# Side-chain replacements in a nanobody against a Verrucomicrobiota protein

The target is an unannotated protein from the bacterial phylum Verrucomicrobiota, and the sequence used here may be a single domain of it. The binding site lies near its N-terminus, where a short strand and a helical stretch offer a mix of oily and polar side chains.

The binder is a nanobody, with three binding loops (CDR1, CDR2 and CDR3) on a supporting framework. All structures and binding outcomes here were computed, and none was measured in the lab.

Target sequence: MFQVNFSEQSMHELNQLDTRSQMLLVEVVSSLTQDQLDHPNDELGRFQRNGKTYYRVRAGEFRIYFEQDKDGLFAHYILHKNTLSDFIFRFKLPVNEEFMAEQHDSFWKYLETIRHKEDETE

Starting nanobody: EVQLVESGGGLVQPGRSLTLSCAASGFTFEINLPGWYRQAPGKQRELVAAINDVEIYYADSVKGRFTISRDNAKNSIYLQMNSLRPEDTALYYCAAILFGVSTTFYWGQGTQVTVSS

The two are predicted to dock like this:
């Protein structure tokens, strides 16, 4: 079991969900084991970006993008599955799998755009 | 430091009632999201109930039998379990999402509930 910390973006997304979804998302991430992180699969993807290891776990209709540090896990983004599908469509990517889209720099730039828009809605 | 301490578990007969308690220290339940999970032997852990100022959630398997409540003065939450069934046998965990500068998740150690003749 891991202690999980959340970024400002992931906290913002989490706060917009109902209590059931909040508890379930946090429970999915906290229940991950080191063995699972070492052996990625369809539910738990592992990838490299700029020399750092990142992960994506599926929690129902949501995807949580995180990294491991000494004290546990740090969640950078919580995205609805439709956000990823919208990215693939809008950017006309020749991919139909999430892990392929996650390897594109344009995906990560798109995520920064989403984060910026959420900060402005106040 | 943050602590969640459960109490009130035990062995009870089917159809009886039991009340679980969870006391928090190092933070307050009032501005955060506490709840109860349970895990039966060989099964996945499930969310049983959660409470904040906006709403109360119950799993379908316990609706009408279980009631979660919060006492802000004692910084505690409770789970009143009525009409207990053998399938309610599990280790029950107090848990909470703490909102603040960073968001974190904490577990208690769990309290055992056994419903058996």
């Amino acid at each position: 079991m891991f202690q999980v910390n959340f970024s400002e973006q992931s906290m913002h997304e989490l706060n917009q969900l109902d209590t059931r979804s909040q508890m379930l998302l946090v429970e999915v991430v906290s229940s991950l084991t080191q063995d699972q992180l070492d052996h990625p699969n369809d539910e738990l993807g592992r990838f490299q970006r700029n020399g750092k290891t990142y992960y994506r776990v599926r929690a129902g209709e949501f995807r949580i993008y995180f990294e491991q540090d000494k004290d546990g896990l740090f969640a950078h983004y919580i995205l609805h599955k439709n956000t990823l599908s919208d990215f693939i469509f809008r950017f006309k990517l020749p991919v139909n799998e999430e892990f392929m889209a996650e390897q594109h720099d344009s995906f990560w730039k798109y995520l920064e755009t989403i984060r910026h828009k959420e900060d402005e809605t106040e | 430091e943050v602590q969640l301490v459960e109490s009130g578990g035990g062995l009870v007969q089917p159809g009886r009632s039991l009340t679980l308690s969870c006391a928090a220290s190092g933070f307050t339940f009032e501005i955060n999201l506490p709840g109860w999970y349970r895990q039966a032997p060989g099964k996945q852990r499930e969310l049983v109930a959660a409470i904040n100022d906006v709403e109360i959630y119950y799993a379908d398997s316990v609706k009408g039998r279980f009631t979660i409540s919060r006492d802000n003065a004692k910084n505690s939450i409770y789970l009143q379990m009525n009409s207990l069934r053998p399938e309610d046998t599990a280790l029950y965990y107090c848990a909470a999402i703490l909102f603040g500068v960073s968001t974190t998740f904490y577990w208690g150690q769990g309290t055992q509930v056994t419903v058996s003749s």

Residues are numbered sequentially along each chain, not by an antibody scheme. Each design made one replacement in the running best, which at first was the starting nanobody.

## Tyr57→Trp

Tyr57, in the binder's CDR2, lay against the target's Arg20 and hydrogen-bonded to it. With Tyr57→Trp, the complex was predicted to be tighter than with the starting nanobody, and this design became the running best.

Tryptophan stayed against Arg20 without the hydrogen bond, so its broader ring may simply suit arginine's flat end. The neighbors shifted too: binder Ala50 and Asn52 met target Thr19, and Asn52 bonded to target Gln22, while binder Leu33 and Glu55 gave up contacts.

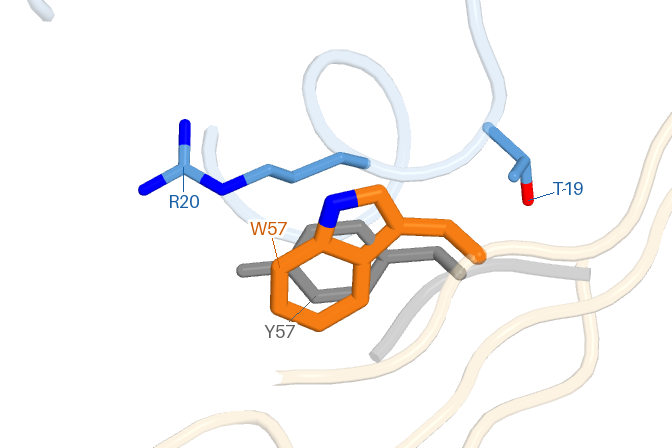
Tyr57→Trp, with the old side chain in gray, the new one in orange, and target Thr19 and Arg20 in blue. Here and below, any dashes link polar atoms that lie close in one sampled model; only those that persist from model to model count as bonds in the text.

## Thr104→Arg

In CDR3, Thr104 made a hydrogen bond to Asn5 on the target's strand. Arginine here rendered the modelled binder far less sticky, and threonine stayed.

The new side chain rested on target Gln3 instead, and binder Ala50 and Asn52 lost their recently gained contacts. A long, flexible residue may sit less well beside a strand than compact threonine.

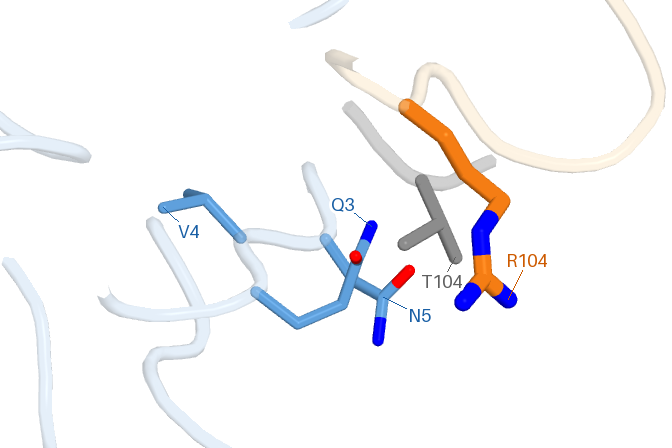
Thr104→Arg beside target Gln3, Val4 and Asn5.

## Glu55→Arg

Glu55 in CDR2 touched target Asp18 and Thr19 and hydrogen-bonded to the Thr19 backbone, with its negative charge close to that of Asp18. In short, the prediction for Glu55→Arg was far worse, and it was dropped.

Reversing the charge might look helpful, but the variant could not be placed reliably on the target, leaving no contacts to read. Arginine may have been too bulky, or unable to replace the bond to the backbone.

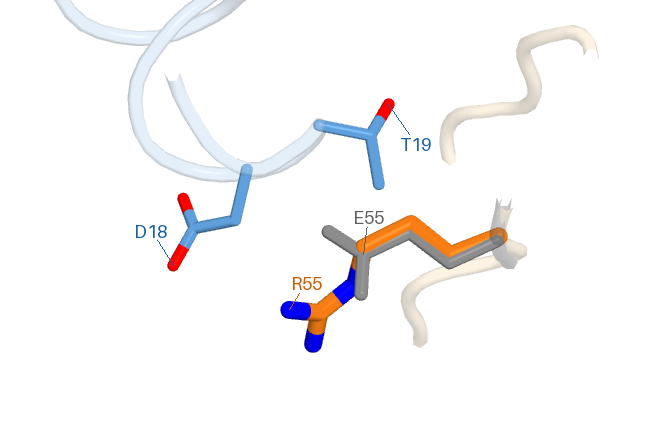
Glu55→Arg laid onto the earlier design's pose, near target Asp18 and Thr19.

## Asn52→Tyr

Asn52, also in CDR2, sat against target Thr19 and hydrogen-bonded to Gln22. The complex bearing Asn52→Tyr was predicted to be far looser than with the running best, which stood.

No trustworthy binding arrangement emerged. A plausible reading is that a large ring did not fit where a small amide had lain close to the helix.

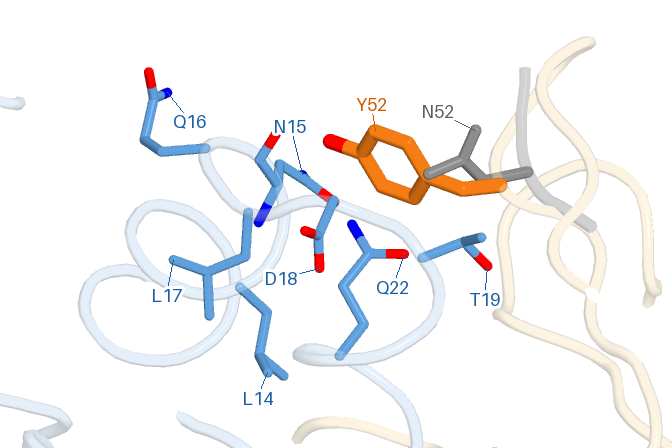
Asn52→Tyr laid onto the earlier design's pose, with target Leu14 through Thr19 and Gln22.

## Pro34→Ala

Pro34 in CDR1 only grazed the target's Met23. In a word, the computed verdict on Pro34→Ala was better, and it was carried forward.

Alanine made just as little contact, but binder Leu33 regained Met23, Arg45 reached target Glu27, and Asn52 bonded to target Thr19. The benefit was probably indirect, with the loss of proline's rigid ring letting other residues settle.

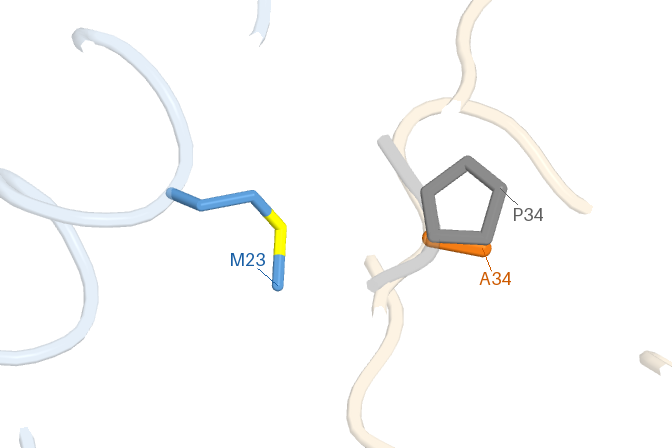
Pro34→Ala next to target Met23.

## Ala50→Leu

The methyl group of Ala50, in CDR2, rested on target Thr19. Leucine made the binder much less sticky in the prediction and was not kept.

It reached both Thr19 and Met23, but the binder's Leu47 came away from target Arg20 and Leu24, and its Arg45 traded target Glu27 for Met1. The extra bulk seems to have disturbed the surrounding fit.

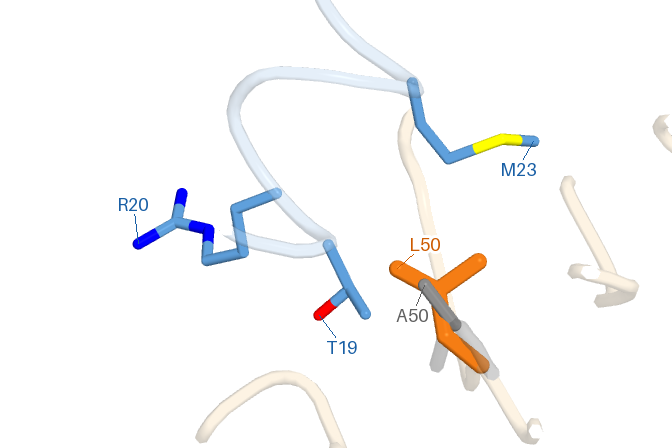
Ala50→Leu among target Thr19, Arg20 and Met23.

## Ile97→Thr

In the running best, Ile97 of CDR3 nestled against target Phe6 and Met11. The complex with Ile97→Thr was expected to be looser, so isoleucine remained.

Threonine only brushed Met11, binder Thr103 lost its packing against Phe6, and CDR2 lost hydrogen bonds to target Thr19. A shorter, more polar side chain was probably a poor match for this oily patch.

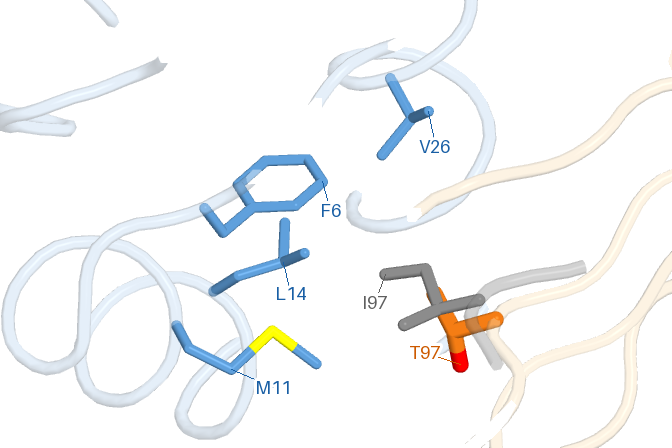
Ile97→Thr with target Phe6, Met11, Leu14 and Val26.

## Ser102→Thr

Ser102 in CDR3 made only glancing contact with target Asn5. Threonine left the modelled binder about as sticky as before, and serine was retained.

The contact stayed marginal, suggesting that the added methyl group had little to press on. Binder Trp107 lost a contact with target Ser30 at no evident cost.

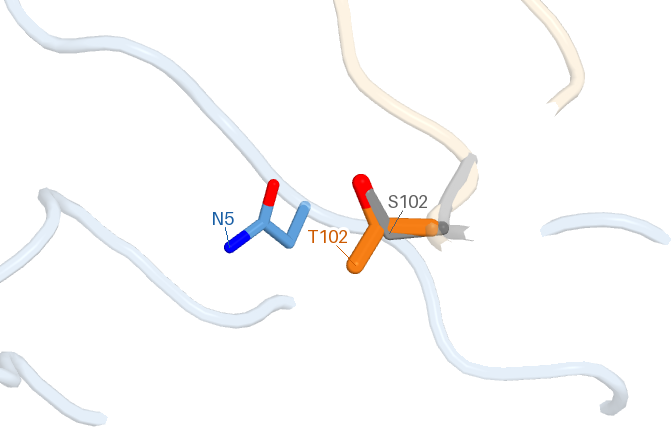
Ser102→Thr near target Asn5.

## Phe105→Trp

Phe105 in CDR3 paired its backbone with that of target Val4 and set its ring among Phe6, Met23, Val26 and Ser30. The prediction for Phe105→Trp came down to one word, better, and the design became the running best.

Tryptophan preserved the backbone bond and the hydrophobic contacts while adding a hydrogen bond to Ser30. Its ring NH, which phenylalanine lacks, may suit an oily site with a polar rim. Elsewhere, binder Ala50, Tyr93 and Thr104 gained contacts with target Met23, Met1 and Asn5, respectively, though Arg45 and Thr103 gave some up.

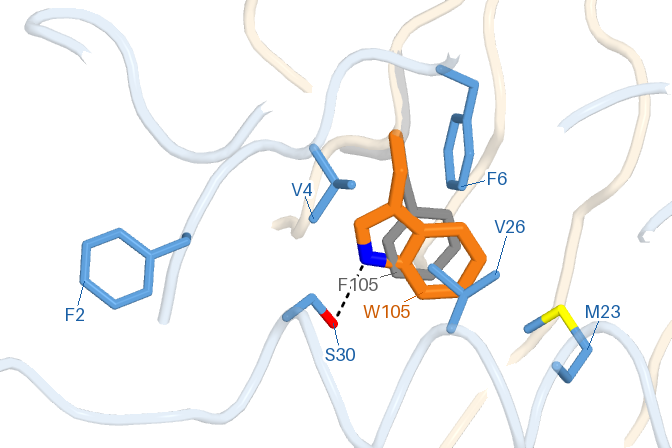
Phe105→Trp among target Val4, Phe6, Met23, Val26 and Ser30.

## Thr103→Leu

Thr103 in CDR3 shared a backbone hydrogen bond with target Phe6 and leaned on Met11. With Thr103→Leu, the computed complex was far looser than with the running best, and the replacement was discarded.

Leucine kept both interactions, so the local contacts do not explain so large a drop. Binder Trp105 did lose its bond to target Ser30, and Tyr93 left target Met1. Threonine branches at its beta carbon, which favors an extended backbone and may have helped align the loop.

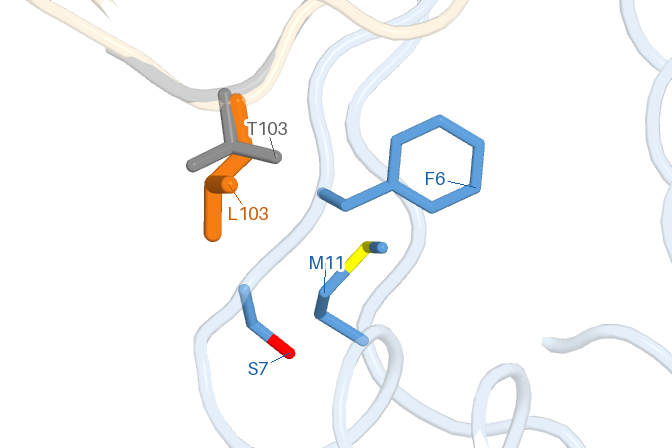
Thr103→Leu beside target Phe6, Ser7 and Met11.

## Thr104→Arg, with Ala34 and Trp105 in place

Binder Thr104 now lay against target Asn5 as well as hydrogen-bonding to it. In this setting, arginine was predicted to make the binder less sticky, and it was set aside.

It held on to Asn5 and added a hydrogen bond to target Gln3, while binder Tyr106 lost Gln3 and Tyr93 lost Met1. Hydrogen bonding alone therefore seems insufficient here, and threonine's shape may matter more.

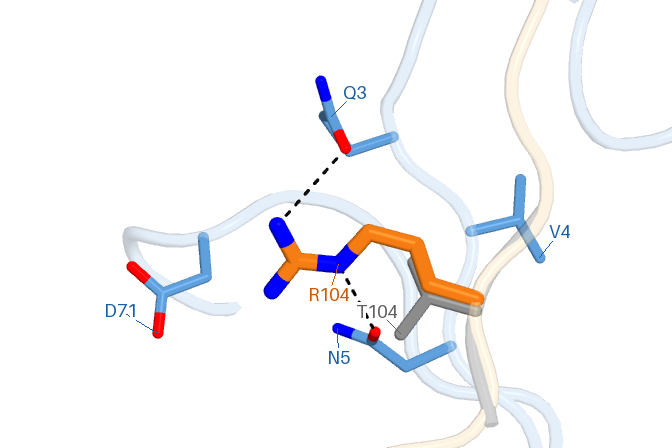
Thr104→Arg with target Gln3, Val4, Asn5 and Asp71.

## Thr104→Tyr

The same threonine, partner to target Asn5, was next replaced by an aromatic residue. Summed up in a word, the modelled result was worse, and the running best was unchanged.

Tyrosine covered target Gln3 and Asn5 but made no hydrogen bond to either, and binder Tyr93 again left Met1. Wider coverage apparently did not compensate for losing a short, strand-friendly polar residue.

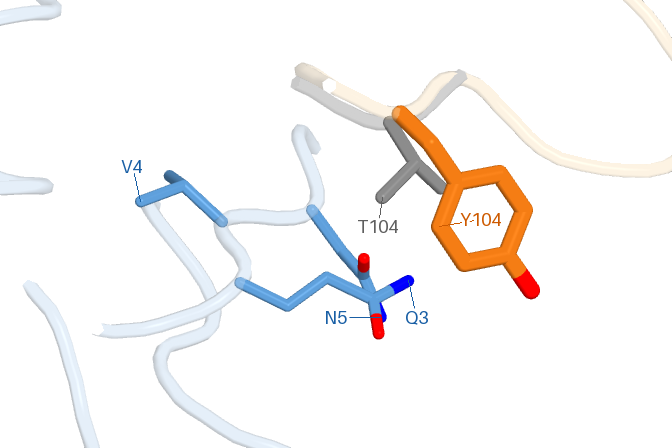
Thr104→Tyr alongside target Gln3, Val4 and Asn5.

## Tyr106→Phe

Tyr106 in CDR3 rested against target Gln3. The complex bearing Tyr106→Phe was predicted to be about as tight as with the running best, so tyrosine stayed.

Phenylalanine made the same contact, which suggests that the hydroxyl contributed little.

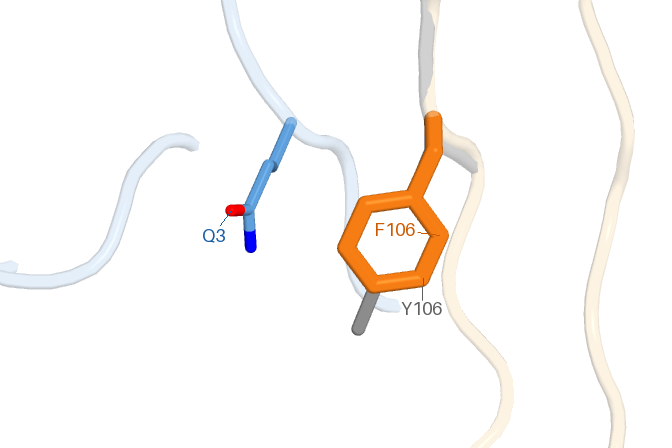
Tyr106→Phe against target Gln3.

## Trp57→Phe

Trp57 in CDR2 lay along target Arg20. Phenylalanine rendered the binder neither noticeably more nor less sticky in the prediction, and tryptophan was kept.

The smaller ring still met Arg20, although binder Ala50 lost touch with target Thr19. Ring size alone thus cannot explain tryptophan's earlier advantage. Tyrosine's hydroxyl may have been unhelpful despite its hydrogen bond.

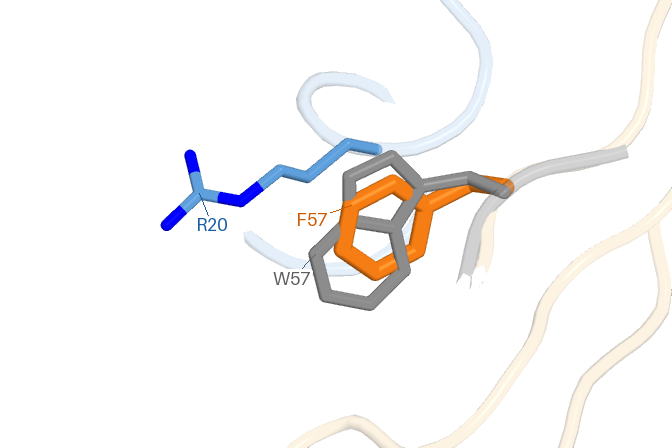
Trp57→Phe against target Arg20.

## Thr104→Leu

This design exchanged Thr104, with its hydrogen bond and packing against target Asn5, for a purely hydrophobic residue. The one-word prediction was worse, and leucine was not carried forward.

It touched target Gln3 and Asn5 without the bond, and binder Tyr93 lost Met1. Arginine, tyrosine and leucine are all larger than threonine and lack its beta branch, and either difference could underlie their shared result.

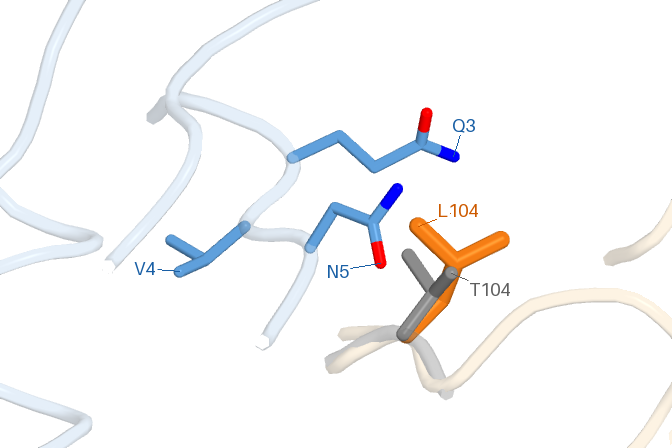
Thr104→Leu next to target Gln3, Val4 and Asn5.

## Asn52→Asp

By now, Asn52 in CDR2 hydrogen-bonded to both Thr19 and Gln22 of the target. With Asn52→Asp, the modelled complex was essentially as tight as with the running best, and asparagine remained.

Aspartate kept Thr19 but let go of Gln22, and binder Glu55 lost its hydrogen bonds to Thr19. Given the result with tyrosine, small size seems to matter more here than the exact bonding pattern.

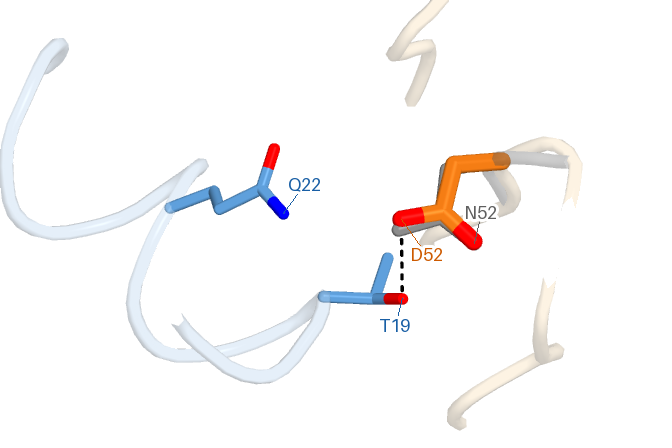
Asn52→Asp with target Thr19 and Gln22.

## Trp105→Pro

Binder Trp105 bonded to the target's Val4 backbone and to Ser30, and pressed on Phe6, Met23 and Val26. Proline was predicted to leave the binder less sticky, so tryptophan stayed.

Proline touched Val4, Phe6 and Val26 but lost Met23 and both hydrogen bonds, consistent with its small ring and missing backbone NH. Binder Thr103 and Thr104 formed new bonds to the target's backbone, apparently not enough to compensate.

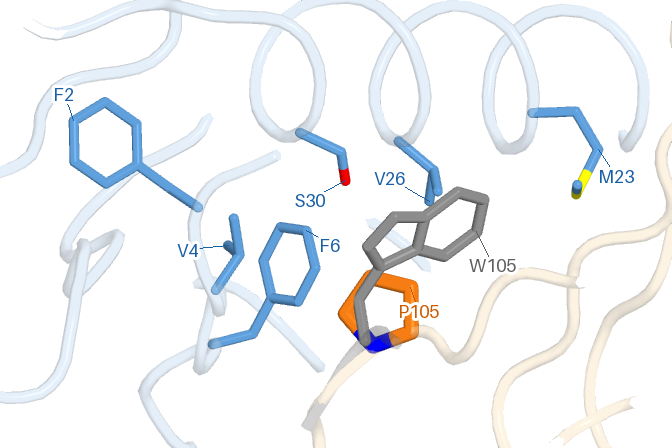
Trp105→Pro among target Val4, Phe6, Met23, Val26 and Ser30.

## Pro34→Ala + Tyr57→Trp + Phe105→Trp

The best design overall combined these three replacements. It was predicted to bind far better than the starting nanobody, and its interface was modelled with confidence.

Final nanobody: EVQLVESGGGLVQPGRSLTLSCAASGFTFEINLAGWYRQAPGKQRELVAAINDVEIWYADSVKGRFTISRDNAKNSIYLQMNSLRPEDTALYYCAAILFGVSTTWYWGQGTQVTVSS

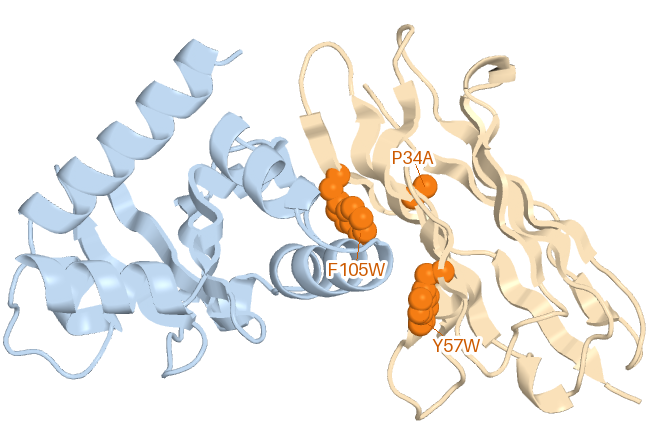
The whole final complex, with the target in pale blue, the binder in pale orange, and the Ala34, Trp57 and Trp105 side chains as orange spheres.

## What this target wants from a binder

The predictions favor a CDR3 that runs along the target's strand, with binder positions 103 and 105 bonding backbone to backbone with Phe6 and Val4. They prefer threonine at 103 and 104, hydrophobic isoleucine at 97 against target Phe6 and Met11, and tryptophan at 105 to span Phe6, Met23 and Val26 while bonding to Ser30.

Around target Thr19, they favor alanine at binder position 50, a small polar residue at 52 and glutamate at 55. Target Arg20 is best met by tryptophan or phenylalanine at 57, and alanine is preferred to proline at 34. The modelled framework also contributes, though it was not varied: Tyr37, Leu47 and Trp107 lie against the helix, and Arg45 forms a salt bridge with target Glu27.

Conservative replacements at 102 and 106 made little predicted difference. The predictions argue against bulk at 50 or 52, arginine at 55, a smaller polar residue at 97, longer side chains at 103 or 104, and proline at 105.